Target, an HTH merR-type domain-containing protein from Cyanophyceae: MEGKFYTSTEASEITHCSRRQLQYWREKGVIVPTVNSSGKGRNVYYSKADLLALTVMEQLLSIGLNFEVCHAALVTLREQEPWLFDESVPEEKMKRLMLLPTRSPEQPLQLAEFDKQVALEALCHGQTVIPFWSDRIHQLLRDNLKSFSS

Starting design, a 65-residue minibinder: QSSVEYEDLTEEEKKELENHLDLLFEAYEEVNKASGTGTPEEYEEKRELFLQRMKDFADLLEKFA

Here is the predicted structure of the unmutated complex.
Amino acid sequence: MEGKFYTSTEASEITHCSRRQLQYWREKGVIVPTVNSSGKGRNVYYSKADLLALTVMEQLLSIGLNFEVCHAALVTLREQEPWLFDESVPEEKMKRLMLLPTRSPEQPLQLAEFDKQVALEALCHGQTVIPFWSDRIHQLLRDNLKSFSS
Amino acid sequence: QSSVEYEDLTEEEKKELENHLDLLFEAYEEVNKASGTGTPEEYEEKRELFLQRMKDFADLLEKFA
């Protein structure tokens, strides 16, 4: 494996997102590969930053969230934690986070640093609390890339 | 509907909820690990445990409601 870029098949294998999911998210503009040539027979290639976004989506889906909630979470994370999607940022800068509902349909989730007491109280009131261990995202991708290369 | 006022719980009830929450987030961490490097069987096992912990927590809230 030479490069910084991966085919859809490779990205699917590395991140454990299905190729159908990758296509759907590309078509919806949720995760658009860094190389996204139009036309038939199409050259679609994912960068490591794109793989980090796929890893985020896989993590969110893994706890049973539907697509619309995962998409909202990804948008919020891209806006408020952009270093999560930058492979050069050190792990010690990453945080354990949680996403909490807001009243805004345009921004239905807000991001907070994880706090067990706040999470507990929200759950007691029947509110959705989405945990997000951002410190694990880079580690998960590194482990998956290592497994893929071996 | 399992809405509970945390501030109204006894200290023993608070501790019980906190312990179950710890177990829930420990299970979440295991799903996270398995989603990256685990086998499909390991992933499903950890996901099933997480879902069970969610149910246990919801049952506990219902008990205290």

The binder met the target with an N-terminal loop and two helices. The loop lay against target Cys124 and His125. Helix 1 crossed a hydrophobic surface formed by target Phe114, Leu120, Pro131 and Trp133 and bordered by Arg96 and Lys116, while helix 2 reached target Ser62, Ile63 and Leu123. All structures and outcomes were computed rather than measured, with effects on binding inferred from the modelled interfaces.

## Trial 1: V4T

Binder Val4, in the loop, packed against target Cys124 and shared a backbone hydrogen bond with it. In terms of predicted binding, V4T was a large step backward from the starting design. The variant could not be placed reliably on the target. Threonine resembles valine in shape, so its polar hydroxyl was the likely liability.

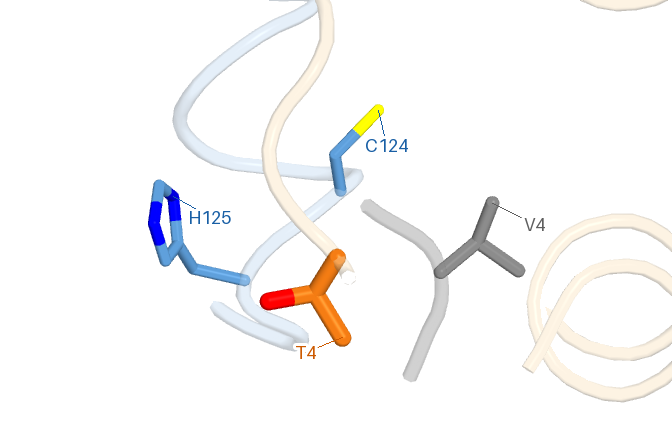
V4T beside target Cys124 and His125, with the old side chain gray, the new one orange and target residues blue. Dashes in these pictures mark polar contacts in a single prediction; the text counts only contacts that most of the models share.

## Trial 2: V31F

Binder Val31, in helix 1, only grazed target Ser62. V31F was expected to strengthen the complex and was carried forward. Phe31 packed against target Ile63, which binder Tyr28 no longer contacted. The larger ring probably reached hydrophobic surface that valine was too short to cover.

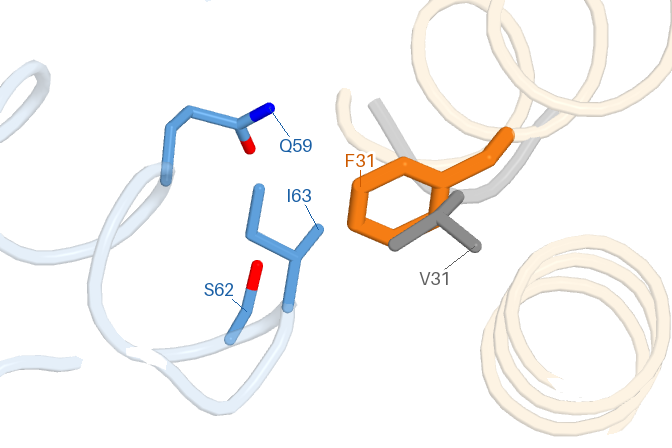
V31F with target Gln59, Ser62 and Ile63.

## Trial 3: K33W

Binder Lys33, in helix 1, made marginal contact with target Arg136. K33W rated as a heavy loss for predicted binding and was dropped. Trp33 lay against Arg136, and binder Ser3 gained contact with target His125. These added contacts did not explain the result.

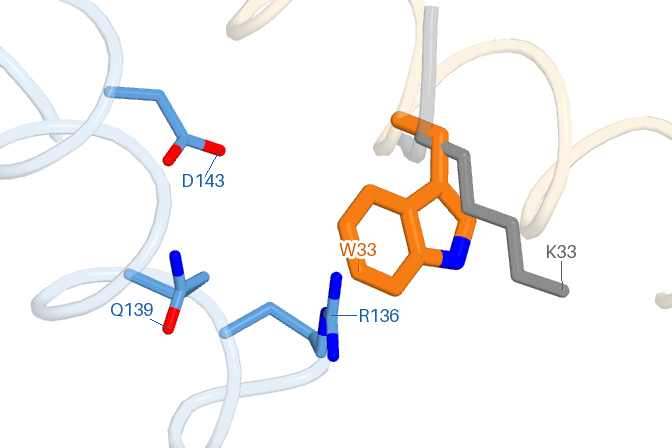
K33W with target Arg136, Gln139 and Asp143.

## Trial 4: D22L

Binder Asp22, in helix 1, formed a salt bridge with target Lys116. Modelled in the complex, the D22L variant appeared to bind more weakly than the best design so far. Leu22 found no stable partner, and binder Phe25 lost contact with target Ala119. New packing elsewhere, including binder Thr37 against target Asp143, apparently could not make up for the missing charge pair.

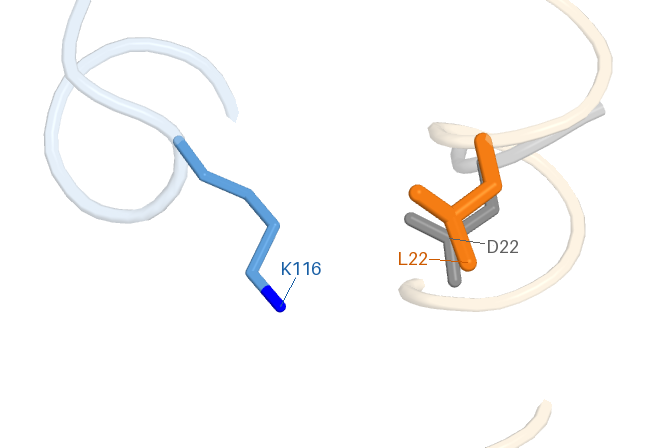
D22L with target Lys116.

## Trial 5: S2A and F50Y

Binder Ser2, in the loop, brushed target Cys124, His125 and Gly126, while binder Phe50, in helix 2, rested on target Ile63. Built from the best design so far, the variant with S2A and F50Y was the stronger predicted binder, and both substitutions were kept. Ala2 remained peripheral and Tyr50 stayed on Ile63. Binder Ser3 and Phe31 gained packing with target His125 and Gln59, respectively, and binder Tyr43 hydrogen-bonded to target Glu58. The benefit may have been indirect, and neither substitution could be credited alone.

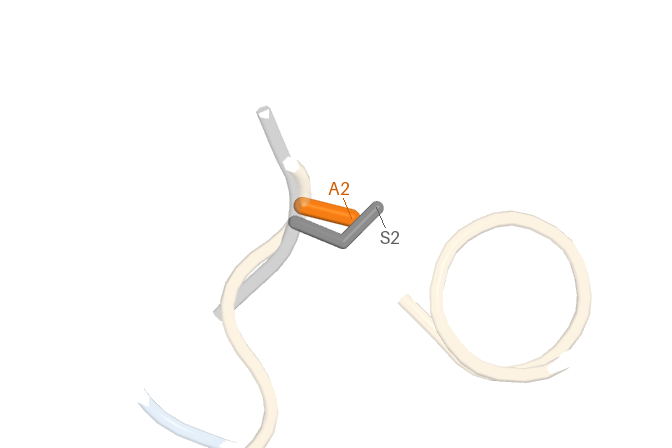
S2A, with no target residue near enough to be drawn.

## Trial 6: Y28G

Binder Tyr28, in helix 1, packed against target Pro131 and Trp133 and hydrogen-bonded to the Pro131 backbone. For computed binding, Y28G was a major setback relative to the best design so far. No dependable model of the complex emerged. Glycine removed both the ring and its hydroxyl, probably eliminating a central anchor, and may also have loosened the helix.

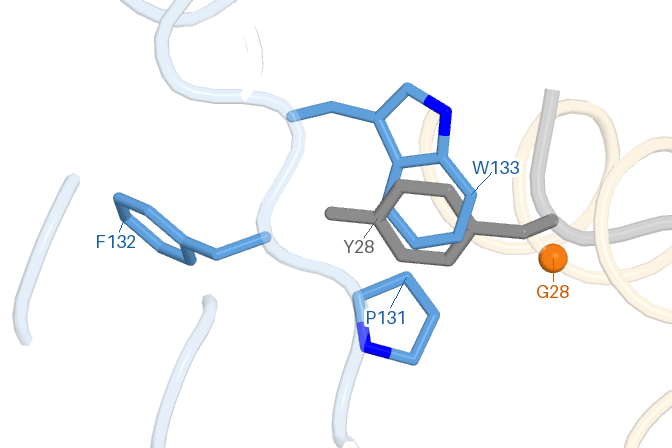
Y28G with target Pro131, Phe132 and Trp133.

## Trial 7: E29Y

Binder Glu29, in helix 1, formed a salt bridge with target Arg96. E29Y was expected to weaken the complex greatly and was discarded. Tyr29 packed against target Pro131, Trp133 and Arg136 and hydrogen-bonded to the backbone of the first two. However, the salt bridge disappeared, the binder shifted, and its Tyr28 lost both the bond to Pro131 and the packing on Trp133. The new ring seemed to compete with its neighbour for the same site.

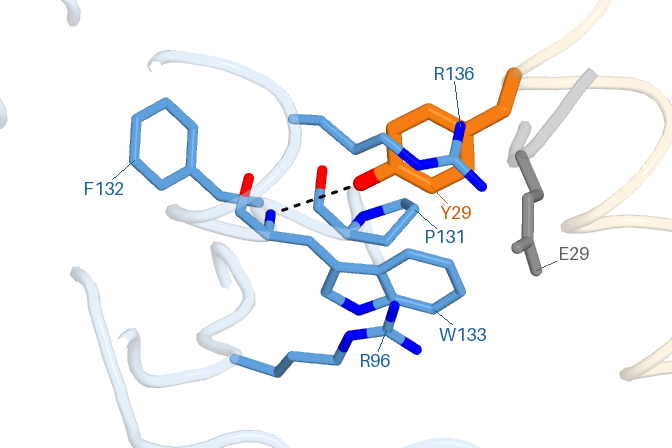
E29Y with target Arg96, Pro131, Trp133 and Arg136.

## Trial 8: N32V

Binder Asn32, in helix 1, contacted target Arg136 through packing and a backbone hydrogen bond. N32V counted as a win for predicted binding and was retained. Val32 packed against target Arg136 and Leu140. Binder Tyr6 gained contact with target Gln117 and Glu121, and binder Leu17 with target Leu120, although binder Tyr28 and Tyr43 lost their hydrogen bonds to target Pro131 and Glu58. A nonpolar side chain plausibly suited Leu140 and the aliphatic stem of Arg136 better than an amide did.

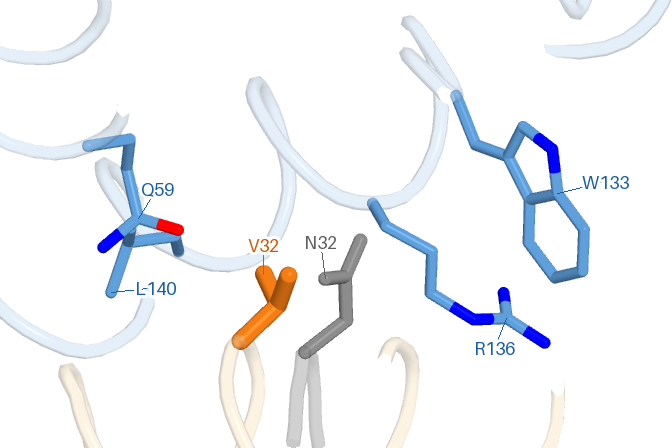
N32V with target Gln59, Trp133, Arg136 and Leu140.

## Trial 9: G36S and Y50T

Binder Gly36, late in helix 1, skimmed target Leu140, Asp143, Asn144 and Ser147, and binder Tyr50 packed against target Ile63 and Pro131. With G36S and Y50T, the modelled binder appeared much weaker, and neither was kept. Ser36 packed against Leu140 and Asp143 and hydrogen-bonded to the latter, whereas Thr50 lost Pro131 and scarcely reached Ile63. Removal of the aromatic ring was a plausible cause, though a penalty from Ser36 could not be excluded.

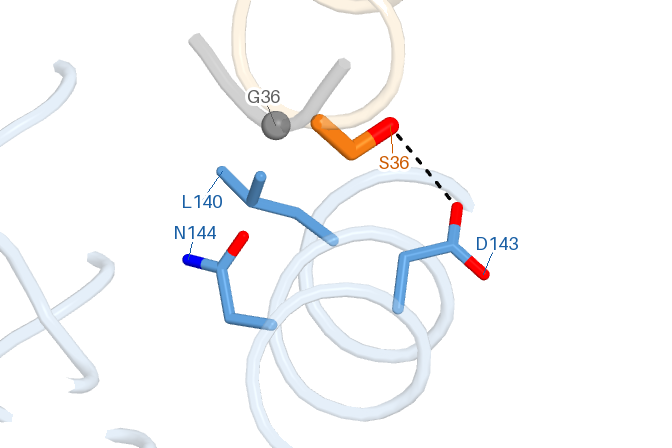
G36S with target Leu140, Asp143 and Asn144.

## Trial 10: L9M and F25M

Binder Leu9, in the loop, lightly touched target Cys124, and binder Phe25, in helix 1, sat against target Phe114, Pro131 and Trp133. The variant with L9M and F25M was predicted to bind neither more strongly nor more weakly than the best design so far, which stayed in place. Met9 packed against Cys124, while Met25 kept Phe114 and Trp133 but lost Pro131. Both substitutions may have been tolerated, or their effects may have cancelled.

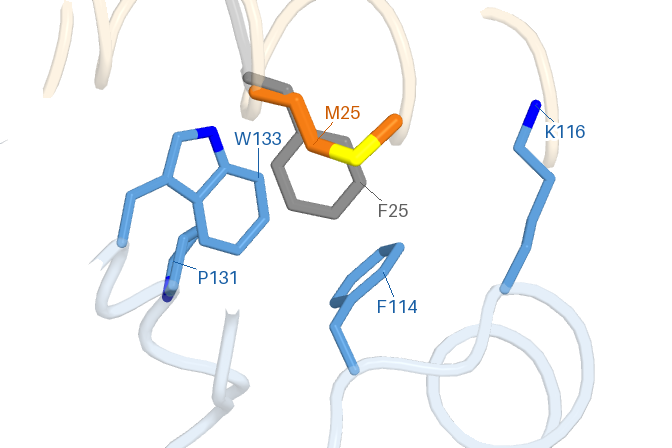
F25M with target Phe114, Lys116, Pro131 and Trp133.

## Trial 11: L17V and V32I

In helix 1, binder Leu17 contacted target Leu120, and binder Val32 contacted target Arg136 and Leu140. In terms of predicted binding, L17V with V32I was neither a gain nor a loss, and the pair was not adopted. Val17 still reached Leu120, while Ile32 kept Arg136 and exchanged Leu140 for target Ile137. These conservative changes probably preserved similar hydrophobic coverage.

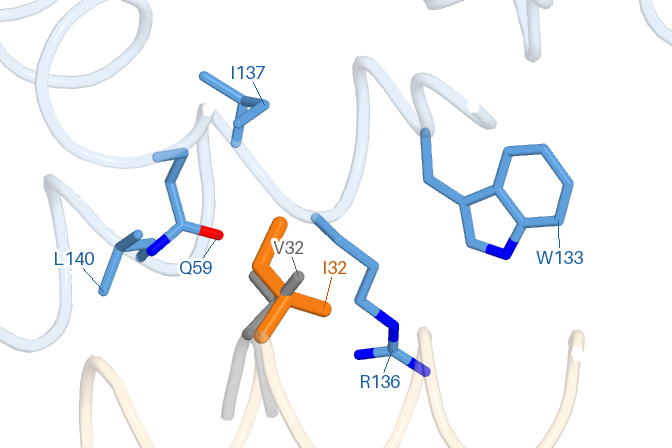
V32I with target Arg136, Ile137 and Leu140.

## Trial 12: F31Y

Binder Phe31 lay against target Gln59 and Ile63. F31Y was expected to leave the strength of the complex essentially unchanged, so phenylalanine stayed. Tyr31 preserved that packing and added hydrogen bonds to target Gln59 and Ser62. These bonds may only have repaid the cost of removing water from the hydroxyl, or been offset by packing lost at binder Tyr6 and Leu17.

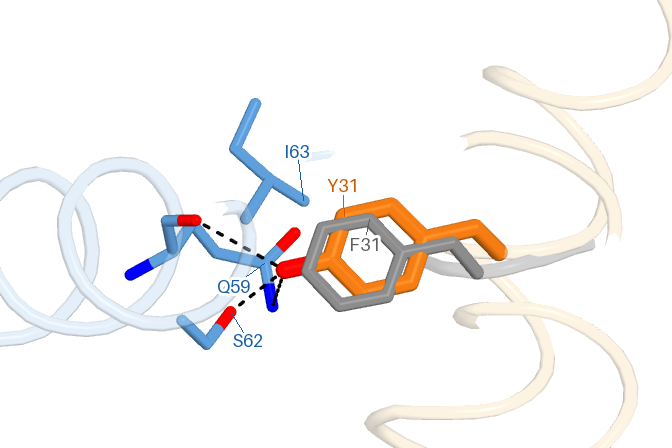
F31Y with target Gln59, Ser62 and Ile63.

## Trial 13: V4I

Binder Val4 still held target Cys124 through packing and a backbone hydrogen bond. V4I rated as neutral for predicted binding and was not carried forward. Ile4 made the same interactions. Taken with V4T, this suggested that the position accepted extra bulk more readily than added polarity.

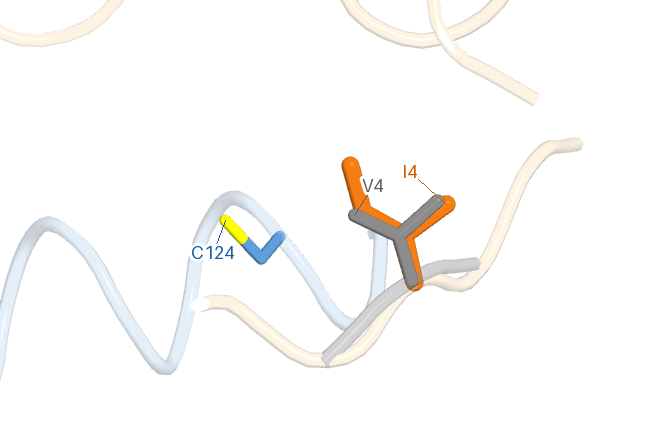
V4I with target Cys124.

## Trial 14: L21Y and Y28I

In helix 1, binder Leu21 packed against target Leu120, while binder Tyr28 lay on target Pro131 and Trp133 and now hydrogen-bonded to the Trp133 backbone. Modelled with the target, the variant carrying L21Y and Y28I seemed a far weaker binder and was set aside. Its placement was too uncertain to assign contacts. Loss of the Tyr28 anchor would agree with Y28G, but crowding by Tyr21 could also have contributed.

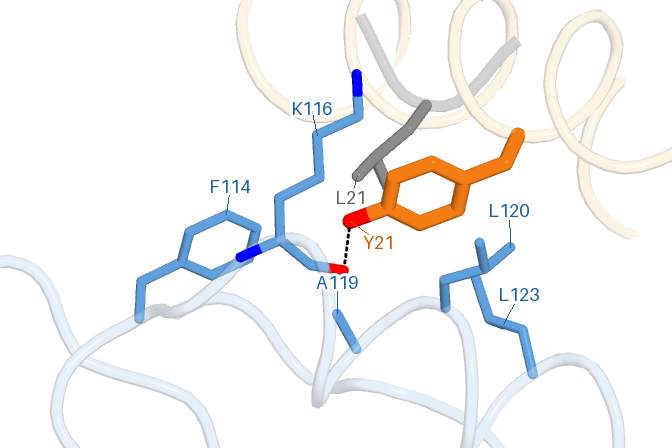
L21Y with target Phe114, Lys116, Ala119, Leu120 and Leu123.

## Trial 15: Y50F

Binder Tyr50 spanned target Ile63 and Pro131. Made from the best design so far, the Y50F variant was computed to bind about equally well, and tyrosine remained. Phe50 kept both contacts, suggesting that the ring mattered and the hydroxyl was dispensable, at least in this background.

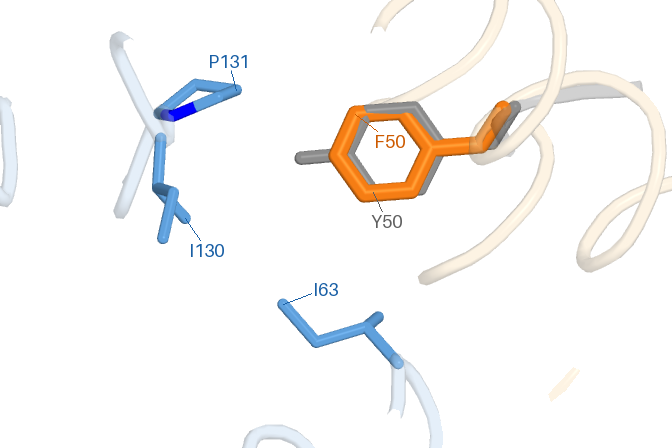
Y50F with target Ile63, Ile130 and Pro131.

## Trial 16: F25L

Binder Phe25 occupied the patch formed by target Phe114, Pro131 and Trp133. For predicted binding, F25L was an improvement over the best design so far and was kept. Leu25 touched the same residues, so the contacts alone did not explain the gain. Its compact, branched side chain may have fitted more easily among the target's rings.

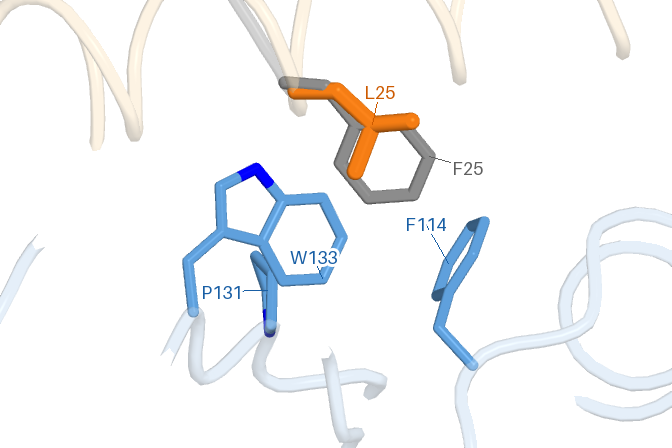
F25L with target Phe114, Pro131 and Trp133.

## Best design overall

The best design carried S2A, F25L, V31F, N32V and F50Y. Its interface was modelled with confidence, and its predicted binding was far better than that of the starting design.

Final sequence: QASVEYEDLTEEEKKELENHLDLLLEAYEEFVKASGTGTPEEYEEKRELYLQRMKDFADLLEKFA

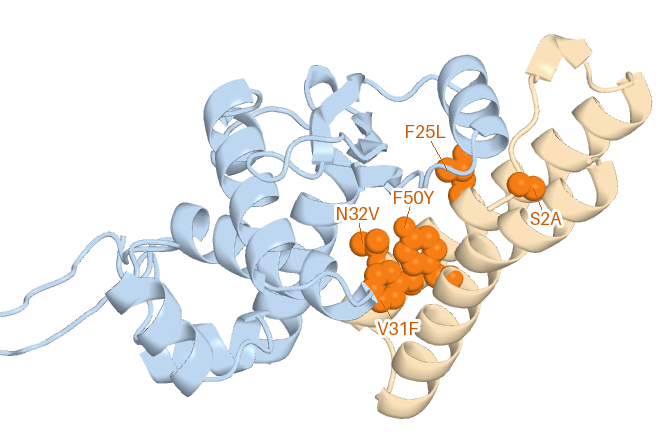
The whole final complex, with the target pale blue, the binder pale orange and side chains that differ from the start as orange spheres.

## What the target favored

The predictions favored a hydrophobic face on binder helix 1, centered on Tyr28 against target Pro131 and Trp133. Around it, they preferred leucine at binder position 25, an aromatic ring at 31 over target Ile63, and a branched aliphatic residue at 32 beside target Arg136. Either phenylalanine or tyrosine served at binder position 50, and valine or isoleucine at position 4 against target Cys124. Acidic residues were favored at binder positions 22 and 29, opposite target Lys116 and Arg96.

The predictions argued against giving up those salt bridges, replacing binder Tyr28, or placing threonine at position 4 or tryptophan at 33. Shrinking residue 50 was also suspect, although it was tested only in a pair. Added contacts were an unreliable guide, and the models favored nonpolar packing that left the central tyrosine and its flanking charge pairs in place.